The target is a CRM domain-containing protein, and the binder is a nanobody, numbered sequentially along its chain.

Target sequence: MLSREKKSLRQIAHHLDSVILVGDQGVTSGVELETERALKDHELIKVKISISDREARDLAAHALAATCHAEIVQRIGRVFVFYRENPKANPKLSNVKRFA

Starting nanobody: QVQLQESGGGLVQPGGSLRLSCAASGSISPIYSMGWYRQTPGNQRELVATIPDPDDIEYADSLKGRFTISRENAENTVYLQMNSLKPEDTAIYYCKYSRLRGSYGAERYWGQGTQVTVSS

Computed backbone of the complex, before any changes:
Amino acid sequence: MLSREKKSLRQIAHHLDSVILVGDQGVTSGVELETERALKDHELIKVKISISDREARDLAAHALAATCHAEIVQRIGRVFVFYRENPKANPKLSNVKRFA
Amino acid sequence: QVQLQESGGGLVQPGGSLRLSCAASGSISPIYSMGWYRQTPGNQRELVATIPDPDDIEYADSLKGRFTISRENAENTVYLQMNSLKPEDTAIYYCKYSRLRGSYGAERYWGQGTQVTVSS
């Protein structure tokens, strides 16, 4: 993804609330399923990862993104901005389409 | 198992540069983090830089701007370019490889270290 595209996505993401919360149990199959559904609907989401070990948190974020075929376009502390384009996303639900 | 081979350390004058490299081999996972830590006698290892993904980099605040970490995934190798070296950068530099264990933990492997000495 080009840097200009990431900048545009970060501007949209700035005002989003986290919709996926990853707790101390980490990247479970339930978290993966919830994240997949959120990306399908919204294309651009915030994922907050509460794993206390920073290194494990970073690994978990990248593992979750890889499993969901998403790109991480920003990190702010424990919050990671995930993006996956869905051309068939409902324009009323997609954070990219409804804020474009 | 993962084996780490560090190289590039040595003696350098203040203001000089060194490039460290570390190659990981063995059972390499698709998602992994690599990084550099350093240690002086009597102190705990301290973070220098990590690179959980080629586009996801973090540095210790005091070293930002002087040190650059980069990663070559085709060779599972991480590099640390150290510029404008100061005597206080003298330490043993350790390569670290980490991968997710289960859903929330980290499995960690350390290199044997390479000495960097900055002295006139």
């Amino acid at each position: 993804m080009l840097s200009r595209e990431k900048k545009s996505l970060r501007q949209i993401a700035h005002h989003l609330d986290s919709v996926i919360l990853v707790g101390d149990q980490g990247v479970t199959s339930g978290v993966e399923l919830e994240t997949e559904r959120a990306l399908k609907d919204h294309e651009l989401i915030k994922v907050k990862i509460s794993i206390s070990d920073r290194e494990a948190r970073d690994l978990a974020a990248h593992a979750l993104a890889a499993t969901c075929h998403a790109e991480i376009v920003q990190r702010i502390g424990r919050v990671f901005v995930f993006y996956r384009e869905n051309p068939k996303a409902n324009p009323k639900l997609s954070n990219v389409k409804r804020f474009a | 198992q993962v084996q780490l081979q560090e190289s590039g350390g040595g003696l350098v004058q203040p203001g000089g540069s060194l490039r460290l490299s570390c190659a990981a081999s063995g059972s390499i996972s698709p998602i992994y983090s690599m990084g550099w830590y350093r240690q002086t006698p009597g102190n705990q290892r301290e973070l220098v830089a990590t690179i959980p993904d080629p586009d996801d980099i973090e540095y210790a605040d005091s070293l930002k701007g002087r040190f650059t970490i980069s990663r070559e995934n085709a060779e599972n190798t991480v590099y640390l370019q150290m510029n404008s070296l100061k005597p206080e950068d003298t330490a043993i530099y350790y390569c670290k490889y980490s991968r997710l264990r289960g859903s929330y933990g980290a499995e960690r492997y350390w290199g044997q270290g390479t000495q960097v000495t900055v002295s006139s």

The site centres on a target helix bearing Arg54, Glu55, Ala56, Asp58, Leu59, Ala60, His62, Ala63 and Ala66. Around it lie a loop from Asp24 to Thr28, another holding Ile51 and Asp53, and the charged Lys6, Glu71 and Arg75. All structures and binding changes here are computed, and none is confirmed by measurement. Each step alters the reference, the best design so far.

## Step 1: CDR1 and CDR3

Q: What is the predicted binding verdict on Ile31 to Gln with Leu100 to Asp?

A: Strongly unfavorable, with no reliable pose. In the reference, Ile31 rests on target His62, Ala63 and Ala66, and Leu100 on target Leu59 and Ala60. Polar side chains probably suit this largely hydrophobic surface poorly, though neither substitution is tested alone.

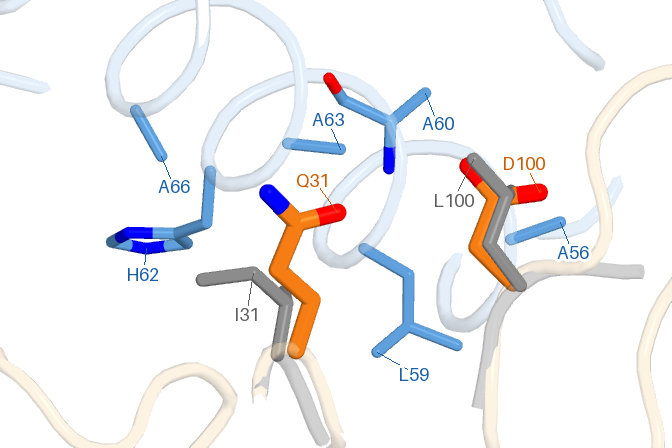
Ile31 to Gln and Leu100 to Asp, overlaid on the earlier pose near target Leu59, Ala60 and His62, with old side chains gray, new ones orange and target residues blue. The close-ups each come from a single predicted structure, whose polar contacts are dashed; some don't hold up in repeat predictions, and the text doesn't count them.

## Step 2: Position 52

Q: Is the Pro52 to Ile variant a weaker or stronger partner?

A: Stronger, the model suggests, and it becomes the reference. This CDR2 position trades contact with target Asp58 for packing on target His62, whose ring may suit a larger hydrophobic neighbour. That apparently outweighs losses elsewhere, including binder Glu58's salt bridge to target Arg75.

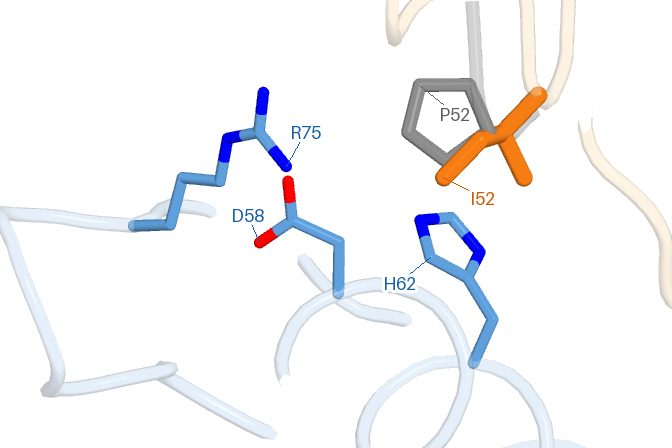
Pro52 to Ile, with target Asp58, His62 and Arg75.

## Step 3: Position 31

Q: Gain, loss or no change from Ile31 to Tyr?

A: A large predicted loss. Isoleucine touches target His62 and Ala66, whereas tyrosine touches Ala63 and Ala66. The bulky ring may fit poorly against the helix.

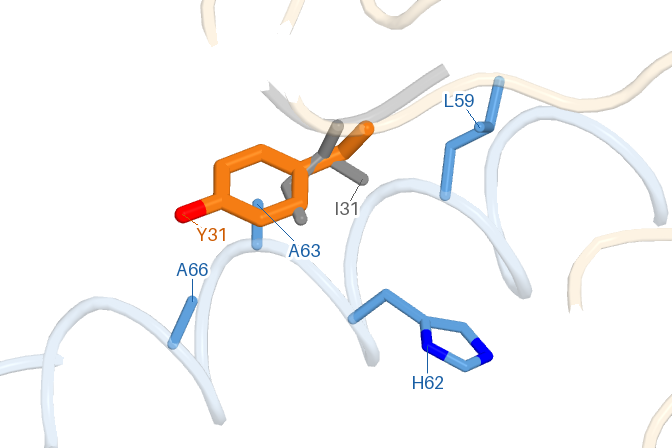
Ile31 to Tyr, with target His62, Ala63 and Ala66.

## Step 4: Position 98

Q: Is the computed effect of Ser98 to Leu on affinity positive, negative or null?

A: Negative. Leucine reaches target Leu59 but cannot keep serine's hydrogen bond to target Glu55. Binder Ser33 picks up a bond to that glutamate, while binder Arg108 loses its salt bridge to it, which suggests crowding.

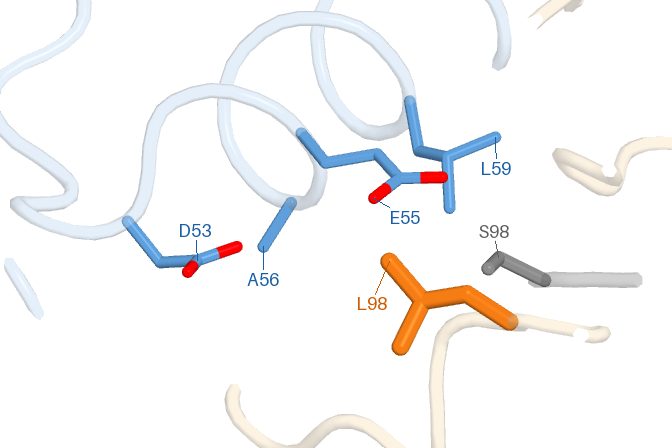
Ser98 to Leu, with target Glu55 and Leu59.

## Step 5: Across the three CDRs

Q: What is the verdict on Tyr32 to Phe, Ile52 to Asn, Ser103 to Lys and Ala106 to Glu?

A: Much weaker predicted binding, and the pose is uncertain. In the reference, Tyr32 only grazes the target, but Ile52 packs on target His62, Ser103 hydrogen-bonds to the backbone of target Gln25 and Val27, and Ala106 meets target Ala56. Disturbing any of these contacts could be responsible.

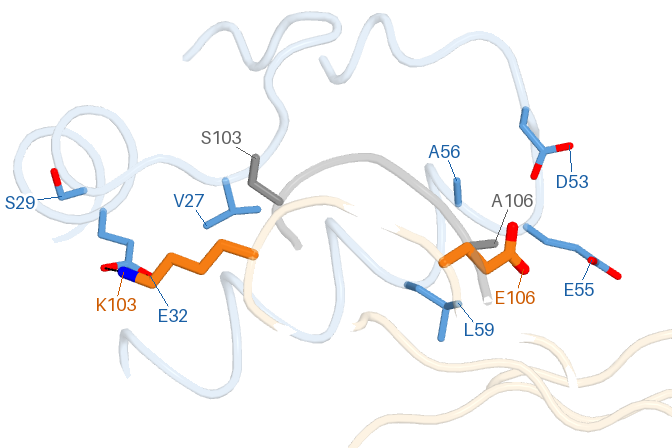
Ser103 to Lys and Ala106 to Glu, with target Val27, Glu55 and Ala56.

## Step 6: Position 99

Q: Does Arg99 to Val make a weaker or stronger partner?

A: Apparently neither, by prediction, so Arg99 stays. Both side chains merely brush target Leu59, leaving little to gain or lose.

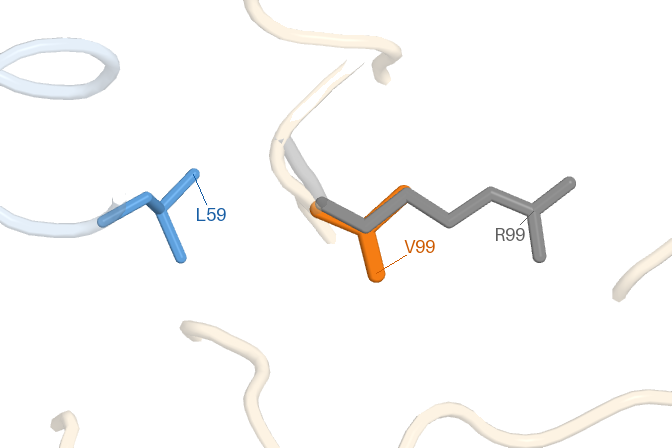
Arg99 to Val, with target Leu59.

## Step 7: Positions 53 and 104

Q: Gain, loss or no change from binder Asp53 to Thr with Tyr104 to Gly?

A: A predicted gain, and both are carried forward. Position 53 hardly touches target His62 either way, and glycine gives up tyrosine's packing on target Gln25 and Ile51. Binder Leu100 now reaches target Ala56, and binder Ser103 swaps its bonds to target Gln25 and Val27 for one to Gly26. CDR3 may settle differently without the ring, but neither substitution can take sole credit.

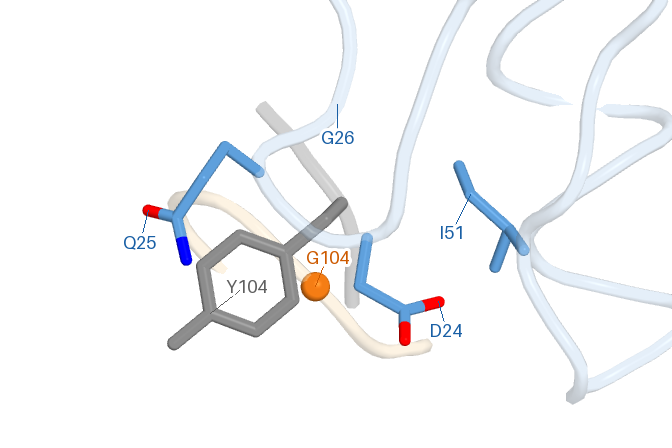
Tyr104 to Gly, with target Gln25, Gly26 and Ile51.

## Step 8: CDR2 and CDR3

Q: How do Ile52 to Thr, Ser98 to Asn, Leu100 to Thr and Arg108 to Lys affect modelled affinity?

A: Very negatively, and no dependable pose emerges. Both threonines shorten hydrophobic side chains that pack on the target helix, while the other substitutions alter partners of target Glu55. Their separate costs are unknown.

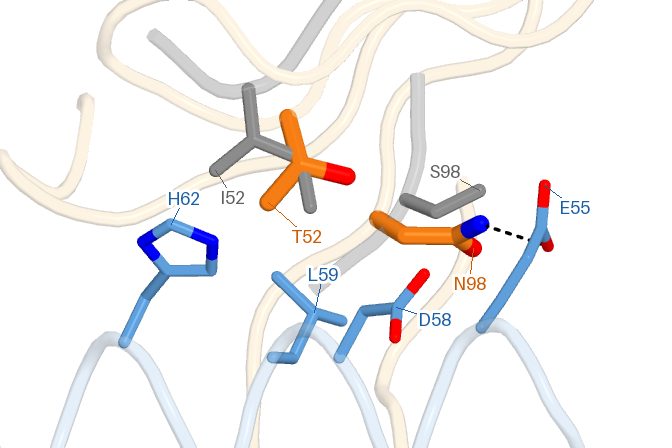
Ile52 to Thr and Ser98 to Asn, with target Glu55, Asp58 and His62.

## Step 9: Positions 52, 103, 104 and 108

Q: What is the predicted verdict on Ile52 to Thr, Ser103 to Glu, Gly104 to Ala and Arg108 to Lys?

A: Strongly unfavorable. Thr52 keeps target His62 but loses the contact with target Asp58 seen in this reference, and binder Asp55 loses its salt bridge to target Lys6. Yet Glu103 lies along target Gly26 to Thr28, Ala104 reaches target Ile51, and Lys108 retains both salt bridges. The contacts do not readily explain so large a drop.

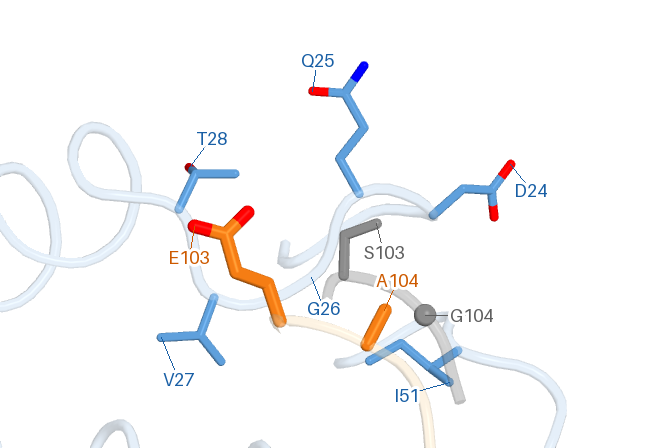
Ser103 to Glu and Gly104 to Ala, with target Gly26, Val27, Thr28 and Ile51.

## Step 10: Position 52

Q: Is the Ile52 to Ser variant a weaker or stronger partner?

A: Much weaker, the model indicates. Isoleucine packs on target Asp58 and His62, while serine, probably too short, holds no lasting contact. The salt bridge to target Lys6 also disappears.

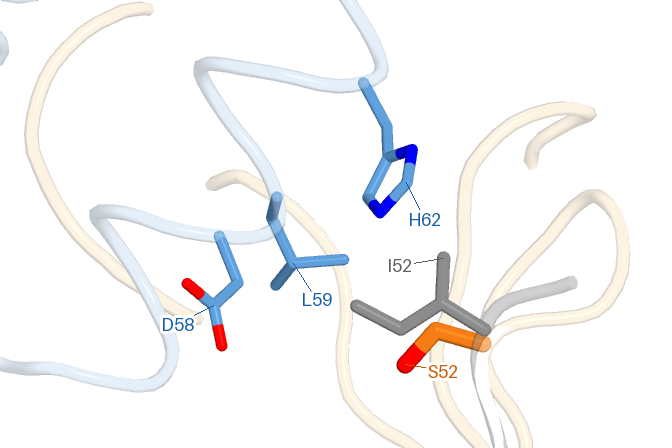
Ile52 to Ser, with target Asp58 and His62.

## Step 11: Positions 98 and 100

Q: Gain, loss or no change from Ser98 to Arg with Leu100 to Ile?

A: A large computed loss, although Arg98 forms salt bridges with target Asp53 and Glu55. Ile100 misses target Ala60, and binder Ser103 and Ala106 lose contacts with target Gly26 and Ala56, respectively. Arginine's bulk or isoleucine's branching may displace CDR3.

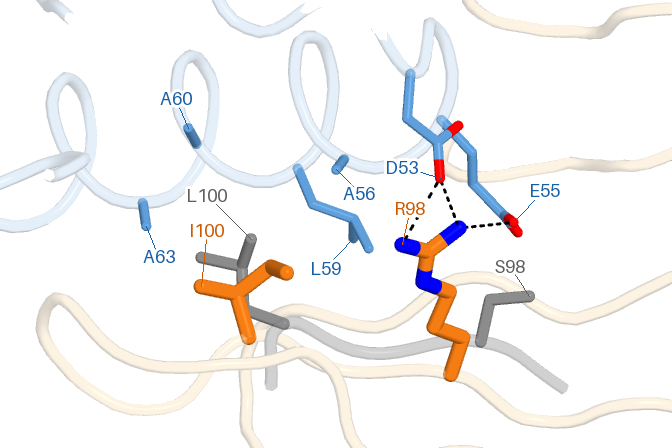
Ser98 to Arg and Leu100 to Ile, with target Asp53, Glu55 and Ala60.

## Step 12: CDR1 and CDR3

Q: What is the predicted effect on affinity of Tyr32 to Asn, Ser33 to Ile, Ser98 to Ala and Gly104 to Ala?

A: Positive, and all four enter the reference. Ile33 packs on target Glu55 and Leu59, which serine only skims, and Ala104 on target Gln25 and Ile51. Binder Ser103 regains its bonds to target Gln25 and Val27. Asn32 remains peripheral, and Ala98 gives up the hydrogen bond to target Glu55. The added packing plausibly compensates, though no substitution is isolated.

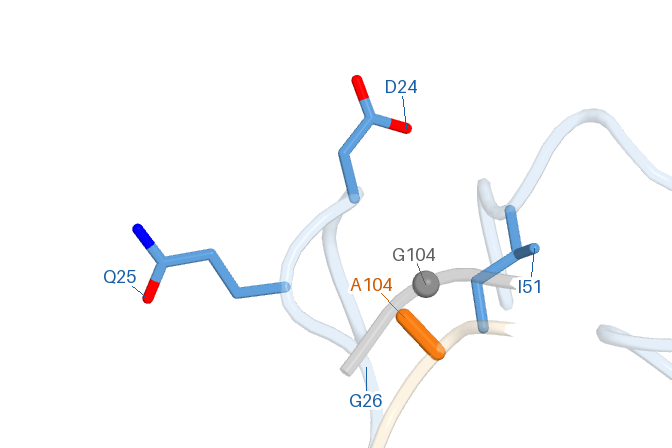
Gly104 to Ala, with target Gln25 and Ile51.

## Step 13: Positions 33 and 56

Q: What is the binding verdict on Ile33 to Thr with Asp56 to Leu?

A: Unfavorable, as modelled. Thr33 largely withdraws from target Glu55 and Leu59. Leu56 still touches target His62 but cannot make aspartate's hydrogen bond to it or its salt bridge to target Arg75. Either loss could matter.

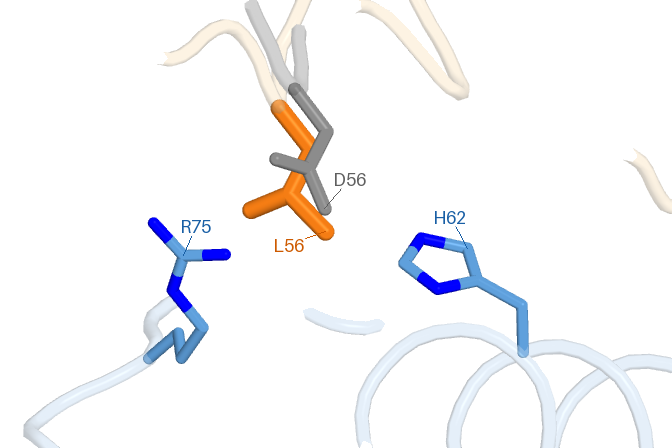
Asp56 to Leu, with target His62 and Arg75.

## Step 14: Position 98

Q: Is the Ala98 to Phe variant a weaker or stronger partner?

A: Far weaker, by prediction. The ring packs on target Glu55, Ala56 and Leu59, where alanine makes little contact, but binder Ala104 and Ala106 lose hold of target Ile51 and Ala56, respectively. As with leucine and arginine here, bulk seems to push neighbours away.

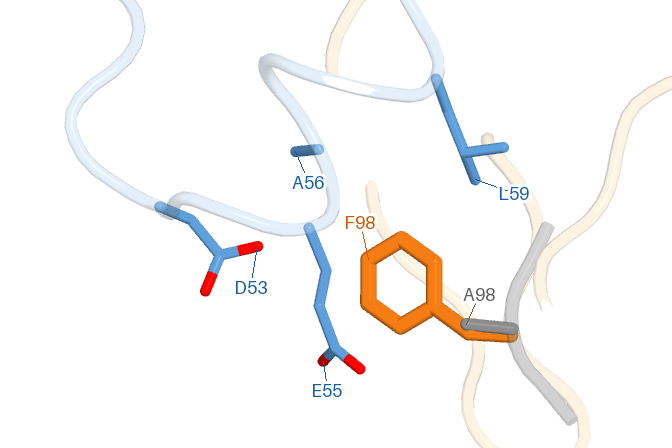
Ala98 to Phe, with target Glu55, Ala56 and Leu59.

## Step 15: Position 52

Q: Gain, loss or no change from Ile52 to Ser in the current reference?

A: A predicted loss. Serine scarcely reaches target His62, binder Asp56 loses its hold on that histidine, and binder Asp55 its bridge to target Lys6. Isoleucine may help position the surrounding CDR2 loop.

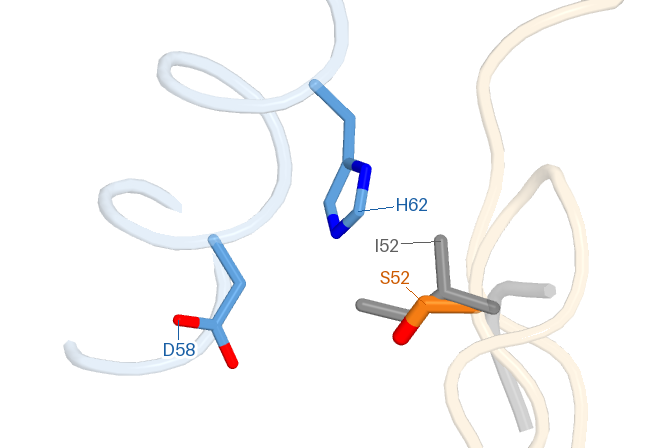
Ile52 to Ser, with target Asp58 and His62.

## Step 16: Positions 104 and 105

Q: Is the computed effect of Ala104 to Ser with Gly105 to Ser positive, negative or null?

A: Essentially null, so the reference stands. Ser104 keeps target Gln25 but not Ile51, and position 105 still just brushes target Ala56. Small side chains seem tolerated here.

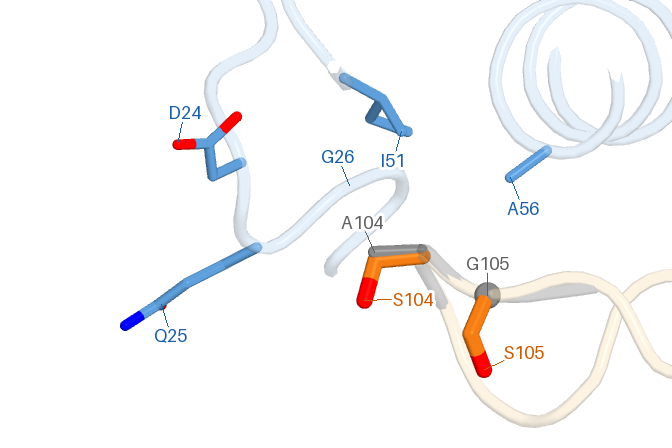
Ala104 to Ser and Gly105 to Ser, with target Gln25, Ile51 and Ala56.

## What the target wants

The best design comes from step 12 and is predicted to bind far better than the start, with a confidently modelled interface. It carries Tyr32 to Asn, Ser33 to Ile, Pro52 to Ile, Asp53 to Thr, Ser98 to Ala and Tyr104 to Ala.

Final nanobody: QVQLQESGGGLVQPGGSLRLSCAASGSISPINIMGWYRQTPGNQRELVATIITPDDIEYADSLKGRFTISRENAENTVYLQMNSLKPEDTAIYYCKYARLRGSAGAERYWGQGTQVTVSS

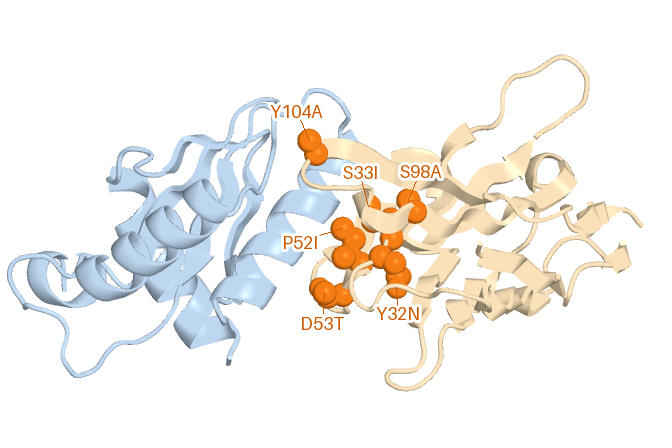
The final complex, with the target pale blue, the binder pale orange and side chains that differ from the start as orange spheres.

The predictions favor aliphatic binder residues along the target helix: Ile31 and Ile52 on His62, Ile33 and Leu100 on Leu59, and Ala106 on Ala56. Around these, the favored design pairs binder Asp55 with target Lys6, binder Asp56 with target His62 and Arg75, binder Glu58 with target Arg54, and binder Lys96 and Arg108 with target Glu55, though none of these pairs is tested alone. Binder Ser103 hydrogen-bonds to the backbone of the target's Gln25 to Val27 loop.

The predictions also favor small side chains at binder positions 98 and 104. They weigh against bulk at 98, tyrosine at 31 and serine at 52 and, less certainly, against polar replacements at 31, 33 and 100.